User: The target is an anti-sigma factor antagonist: MNFEILKPDKNTIIFKLREKKLDATLSPELKAEFLALCQSNVKRLIIDLSQVEYCDSSGLSSLLFCERRMRENKGDVTLVGVTDKVLSLMKIARLDPLFKIAPSIDEALDSKTKK
The starting minibinder is: SPPLTEKQLRIGMDLLKGIYEQFAKAGDKETMKDVIERLFELVEKARNHPEVARQLVEILEEGGEVLEKEQPDDPWVQEKLKEIRELMAAV

A model of the two together, with the target as the first chain:
């Protein structure tokens, strides 16, 4: 699985997924990496999906797993760079209200006081 | 938002069923509750598509039975089981 991690501060992780398909081939590794990264001190997880062009139920499950884990730690998940195709699937599955969605990483970093 | 077509509703149903099954297999009861809430919303969106609504309610019934076995004393679970039974009687 191709990805990049940035830690702008001790409470924030930026996870950039460098894959075209977010599906069953990535889901186990993504969940394992997320569990390793998101310790109790992490309050903001930003997931950059700008390269993702396809997502299935396994991929959506991985995102929901991440959101649930963060919510248990009283943090949040923001998705950035969500393509129209992926966003449409999230809306059809009624999953979009469970996530903060921002146009960019910079806007996600500013958004904690807006919502 | 515009109304969902029957095709979109079936896509949503298949996605939520797949998501539900993965969290059920993992034993993640709280996430299963989130998915159950999404299924209820989709039933509402399917009000003009009775065959899809019926299939969604069948998935809800399966999910409700799993939650009842795992958390029989949970007030949320008991409330949702009542709602599922009412939906089943309506279809």
């Amino acid at each position: 699985m191709n990805f990049e991690i940035l830690k702008p501060d001790k409470n924030t992780i930026i996870f950039k997924l460098r894959e075209k398909k977010l599906d069953a081939t990535l889901s186990p590794e993504l969940k394992a990496e997320f569990l390793a990264l998101c310790q109790s001190n992490v309050k903001r997880l930003i997931i950059d999906l700008s390269q993702v062009e396809y997502c299935d139920s396994s991929g959506l499950s991985s995102l929901l797993f991440c959101e649930r884990r963060m919510r248990e730690n009283k943090g949040d998940v923001t998705l950035v760079g969500v393509t129209d195709k992926v966003l449409s699937l999230m809306k059809i599955a009624r999953l979009d209200p469970l996530f903060k969605i921002a146009p960019s990483i910079d806007e996600a970093l500013d958004s904690k006081t807006k919502k | 938002s515009p109304p969902l077509t029957e095709k979109q509703l079936r896509i949503g149903m298949d996605l939520l069923k797949g998501i539900y099954e993965q969290f059920a297999k993992a034993g993640d009861k709280e996430t299963m509750k989130d998915v159950i809430e999404r299924l209820f919303e989709l039933v509402e969106k399917a009000r003009n598509h009775p065959e899809v609504a019926r299939q969604l309610v069948e998935i809800l019934e399966e999910g409700g039975e799993v939650l009842e076995k795992e958390q029989p004393d949970d007030p949320w679970v008991q409330e949702k089981l009542k709602e599922i039974r009412e939906l089943m009687a309506a279809v």
How does it sit on the target?

Reply: On binder helix 1, L15, I19 and F23 cover a largely nonpolar patch that includes target L60, L64, F65 and A93. On helix 2, binder E30, D34 and E41 form salt bridges with target arginines R68, R71 and R94. Every structure and binding effect here is computed, not measured.

User: What does the first trial, R38V, do?

Reply: Binder R38, on helix 2, lies against target R94 and L98. The mutation is predicted to destabilize the complex, so the starting design remains the reference, the best so far. Valine keeps those neighbors and adds target L95, but may lack arginine's useful reach and polarity.

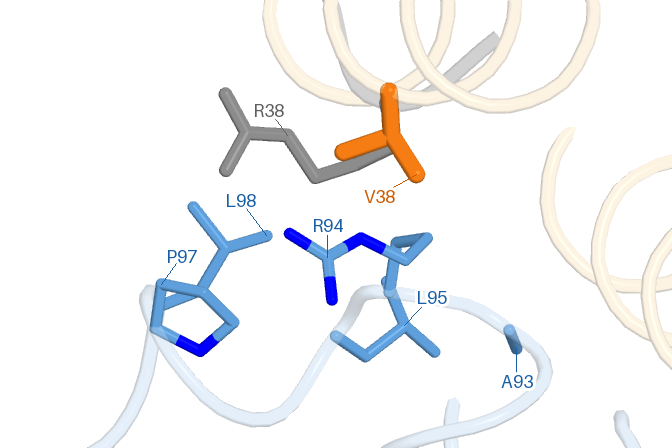
R38V is shown near target R94, L95 and L98, with the old side chain gray, the new one orange and target residues blue. The close-ups each come from a single predicted structure, whose polar contacts are dashed; the description keeps to bonds found in a majority of the models.

User: And D73N?

Reply: Binder D73 sits in a loop without lasting target contact. Predicted binding is essentially unchanged, and asparagine also stays off the interface.

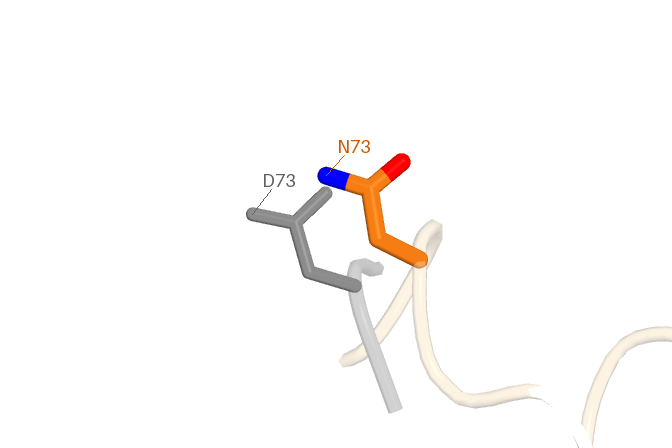
D73N is shown with no target residue close enough to draw.

User: What about L15I/Q22M?

Reply: On helix 1, L15 touches target D56, S57, L60, L89 and A93, while binder Q22 hydrogen-bonds to target S58. Predicted binding is reduced. Isoleucine retains only target L60 and A93, and methionine loses the hydrogen bond. Either loss could be responsible.

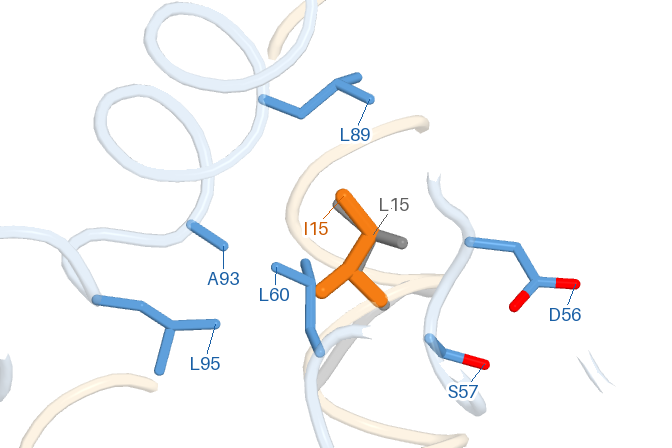
L15I is shown with target S57, L60, L89 and A93.

User: How does E41D fare?

Reply: Binder E41, on helix 2, pairs with target R94. The mutation is predicted to stabilize the complex and joins the reference. Aspartate keeps the salt bridge and also rests against that arginine. New hydrogen bonds link binder R38 to the target R94 backbone and binder Q22 to target S61, suggesting that the shorter side chain allows a closer fit.

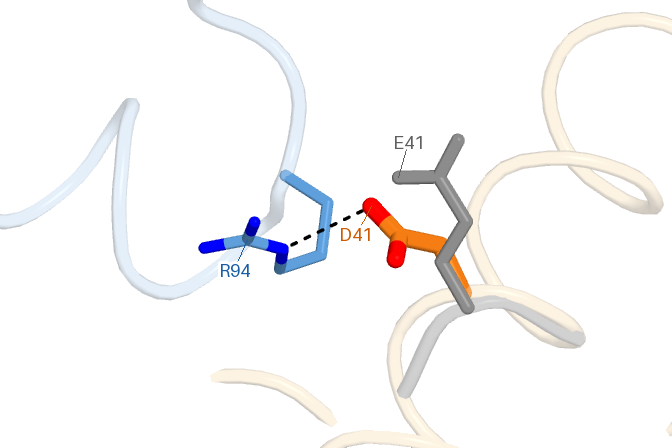
E41D is shown beside target R94.

User: What happens with A53V?

Reply: Binder A53, on helix 3, has no persistent target partner. Predicted binding holds level, and the larger valine finds no partner either.

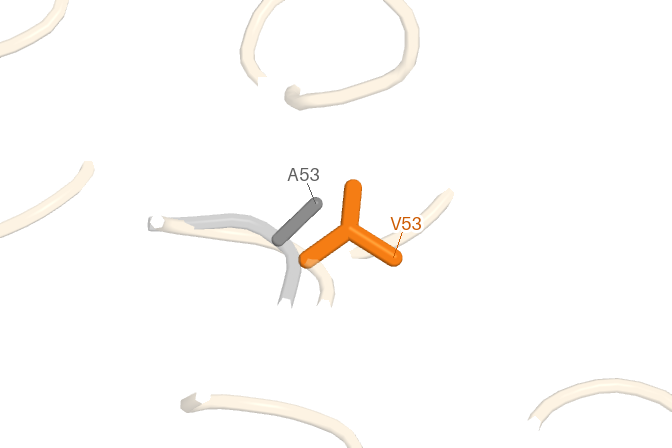
A53V is shown with no target residue in range.

User: And Q22S?

Reply: Binder Q22 now hydrogen-bonds to target S58 and S61. Predicted binding stays about the same, so glutamine remains. Serine only grazes target K31 and S61, which suggests those hydrogen bonds add little net stability.

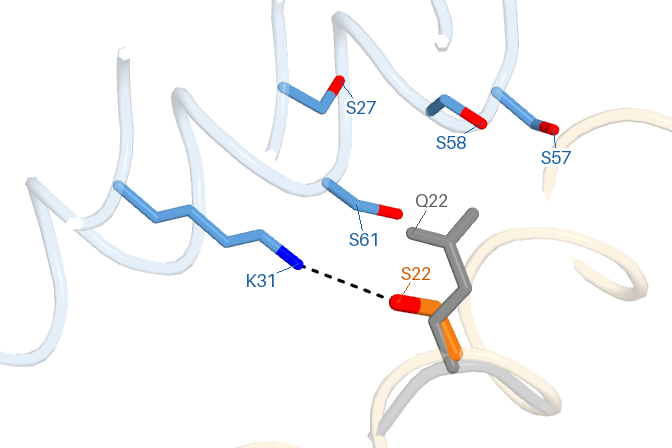
Q22S is shown with target K31, S58 and S61.

User: What does G18N/I19M do?

Reply: On helix 1, G18 skims target S57, and binder I19 meets target S57, L60 and S61. Predicted binding is improved, and both mutations enter the reference. Asparagine still only skims target S57, while methionine trades target S61 for L64 and L95. Its long, flexible chain plausibly fills the leucine-lined patch better, though neither mutation is tested alone.

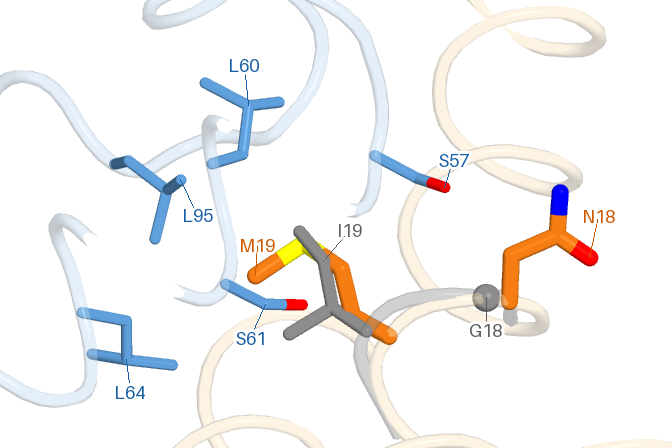
G18N/I19M is shown with target S57, L60, L64 and L95.

User: How about E30Y/R38F?

Reply: On helix 2, E30 forms a salt bridge with target R68, and binder R38 bonds to the backbone of target R94 and touches L95. The pair is predicted to destabilize the complex. Tyrosine hardly reaches target R68, while phenylalanine contacts target L64, R94, L95 and L98. The added nonpolar contact apparently cannot repay the lost polar interactions.

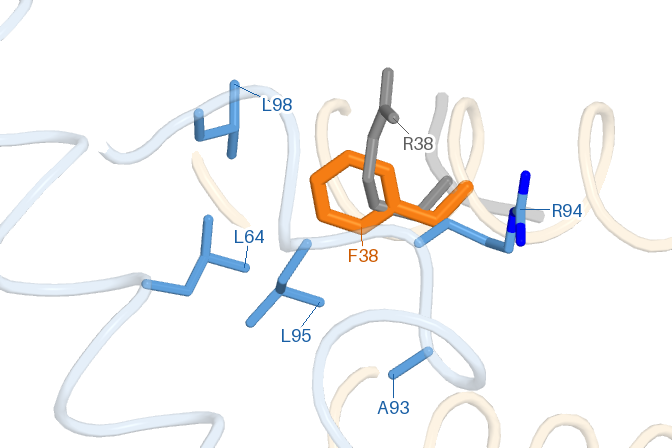
R38F is shown with target L64, R94, L95 and L98.

User: And K45E/K82A?

Reply: Binder K45, on helix 2, lies against the like-charged target R94, while binder K82, on helix 4, is off the interface. There is no clear change in predicted binding. Glutamate gains a salt bridge to target R94 as binder D41 loses its own, so the effects may cancel. Alanine makes no steady contact.

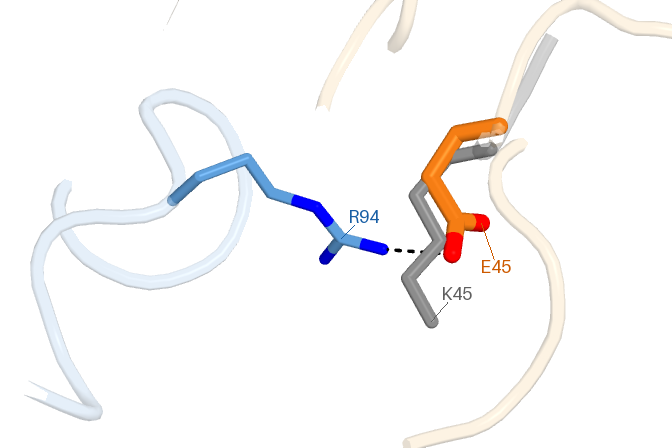
K45E is shown beside target R94.

User: What comes of L15M/E30R?

Reply: Binder L15 touches target S57, L60 and A93, and binder E30 pairs with target R68. Predicted binding is comparable to the reference. Methionine exchanges target A93 for D56 and L89, while arginine leans on target R68 and bridges to E72. Each seems to find substitute partners, although a gain could be masking a loss.

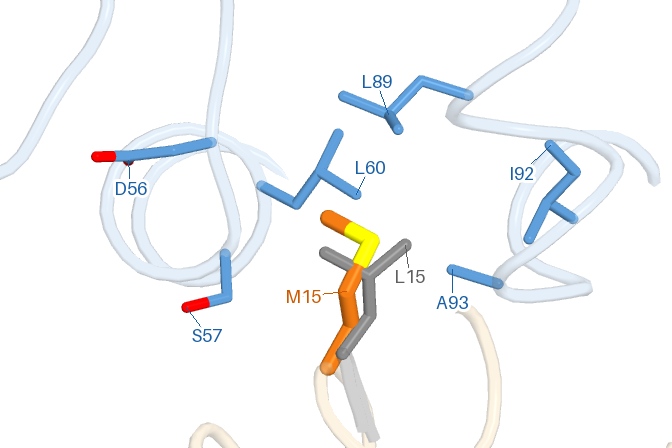
L15M is shown with target D56, S57, L60 and L89.

User: What about K45E alone?

Reply: Binder K45 again starts beside target R94, and predicted binding is effectively unchanged. The salt bridge once more passes from binder D41 to E45, suggesting that the acids compete for the same arginine.

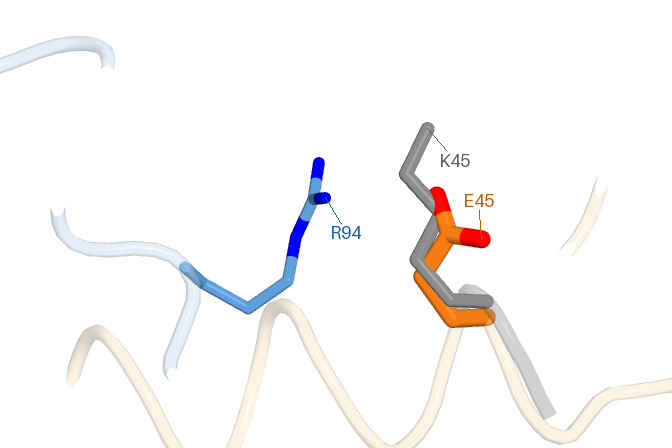
K45E is shown with target R94.

User: And M88K?

Reply: Binder M88, on helix 4, makes no lasting target contact. The mutation is predicted to be neutral, with lysine also outside the interface.

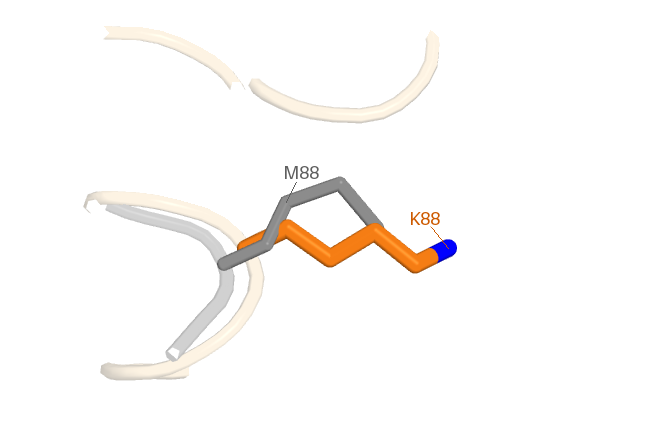
M88K is shown with no target residue near enough to draw.

User: How does D41S/E83R fare?

Reply: Binder D41 holds its salt bridge to target R94, while binder E83, on helix 4, has no target partner. Predicted binding remains similar. Serine hydrogen-bonds to target R94, and the new arginine stays unengaged. A short polar side chain may therefore suffice at binder position 41.

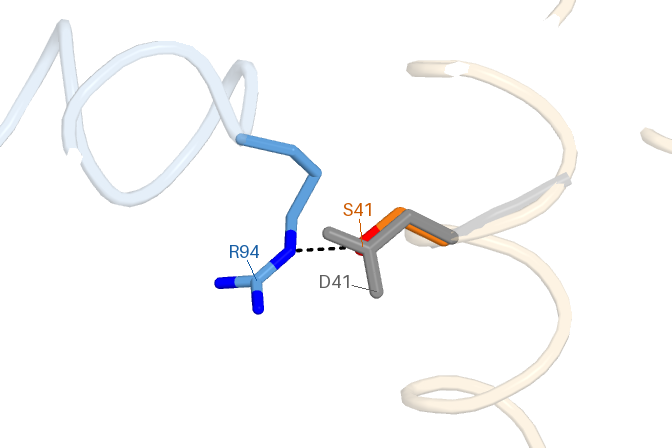
D41S is shown beside target R94.

User: What does L4F/D41N do?

Reply: Binder L4, in a loop, brushes target I92 and R94, and binder D41 pairs with that same arginine. Predicted stability is about the same. Phenylalanine settles against both target residues, and asparagine hydrogen-bonds to target R94, again hinting that length matters more than charge here.

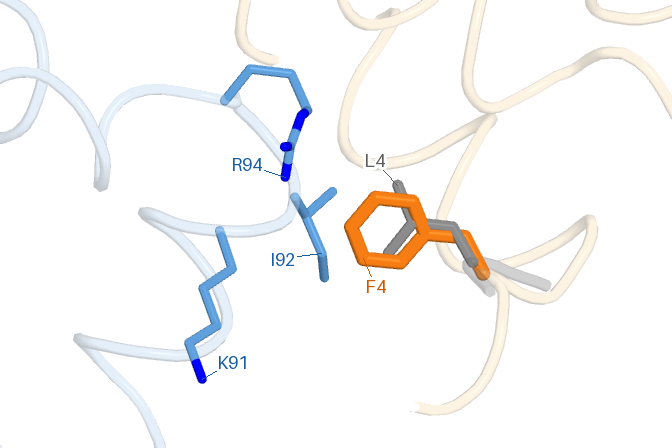
L4F is shown with target K91, I92 and R94.

User: And L15T/V35K?

Reply: Binder L15 rests on target S57, L60 and A93, while binder V35, on helix 2, lightly touches target L64. Predicted binding is sharply reduced. No reliable bound arrangement emerges, so contacts cannot explain why. Shrinking the leucine to a polar residue, placing a charge beside the nonpolar patch, or both could be to blame.

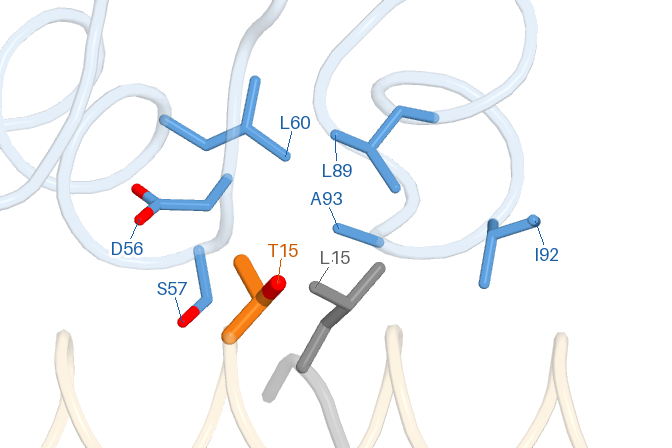
L15T is shown with target S57, L60, L89 and A93.

User: What about I36V?

Reply: Binder I36 is on helix 2 but does not steadily engage the target. Predicted binding is much as before, and valine likewise makes no contact.

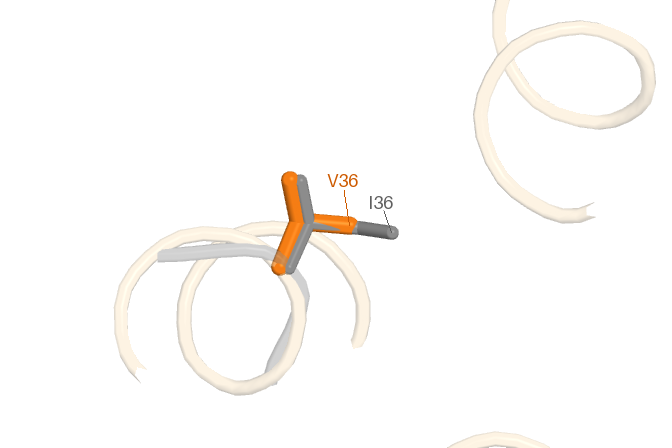
I36V is shown with no target residue in range.

User: And I11L?

Reply: Binder I11, on helix 1, meets target I92. The swap leaves predicted binding essentially unchanged. Leucine keeps that contact, so either shape appears to serve.

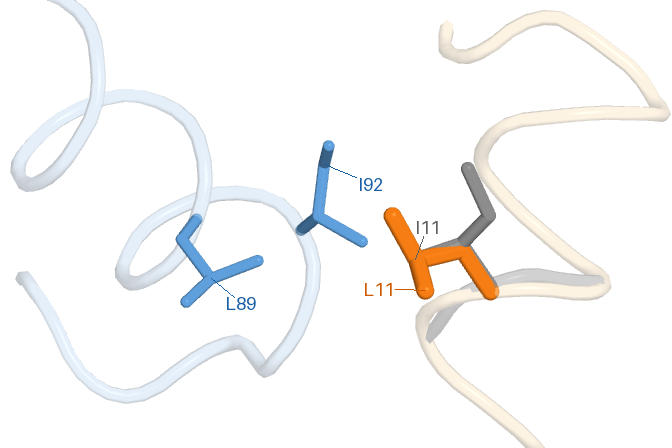
I11L is shown with target L89 and I92.

User: What happens with E30D/D34P?

Reply: On helix 2, both acids pair with target R68, and binder D34 also bridges to target R71 and touches L64. These mutations are predicted to destabilize the complex. The salt bridges vanish, aspartate sits near the like-charged target E72, and proline merely rests against target R68. Lost charge pairing is a likely cause, and proline may also distort the helix.

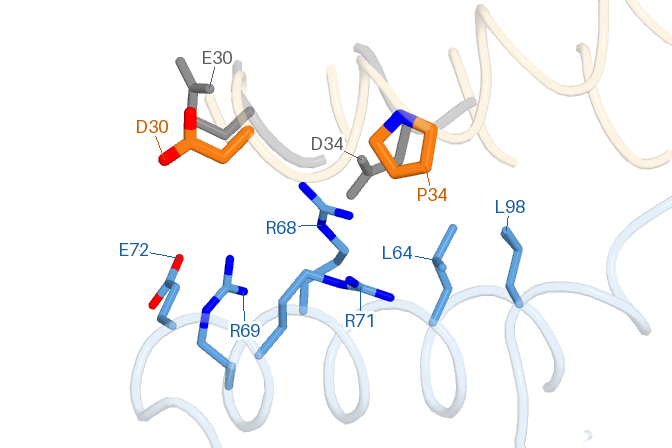
E30D/D34P is shown with target L64, R68, R71 and E72.

User: Which design comes out best overall?

Reply: The reference carrying G18N/I19M/E41D, whose predicted binding is greatly improved over the start and whose interface is confidently modelled: SPPLTEKQLRIGMDLLKNMYEQFAKAGDKETMKDVIERLFDLVEKARNHPEVARQLVEILEEGGEVLEKEQPDDPWVQEKLKEIRELMAAV

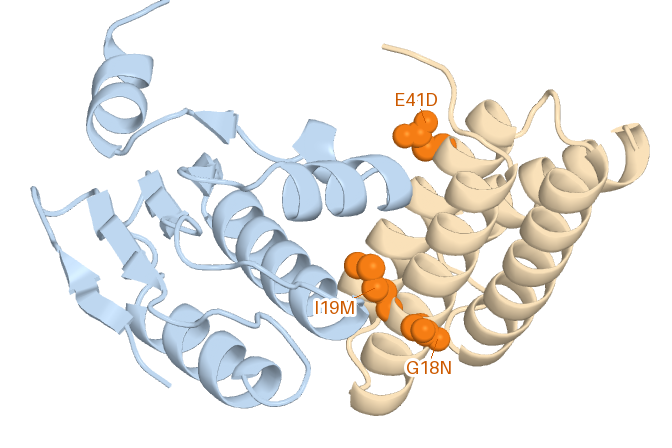
The final complex is shown with the target pale blue, the binder pale orange and side chains that differ from the start as orange spheres.

User: What does this target want from a binder?

Reply: The predictions favor a nonpolar center flanked by partners for the target's arginines. At binder position 15, leucine or perhaps methionine suits the surface around target L60. Methionine at binder position 19, tested only alongside N18, reaches target L64 and L95, while binder F23, never varied, covers target F65.

At the edges, the predictions favor a short polar residue at binder position 41 facing target R94, arginine at 38 bonding to that residue's backbone, and binder E30 and D34 facing the target's R68/R71 pair, though position 30 may also accept arginine. Binder position 22 tolerates serine, and mutations away from the interface make little difference.

They disfavor nonpolar replacements for binder R38 and show no gain from another acid beside target R94. On the evidence of paired mutations only, they also argue against beta-branched residues at binder position 15, lysine at 35 and proline at 34.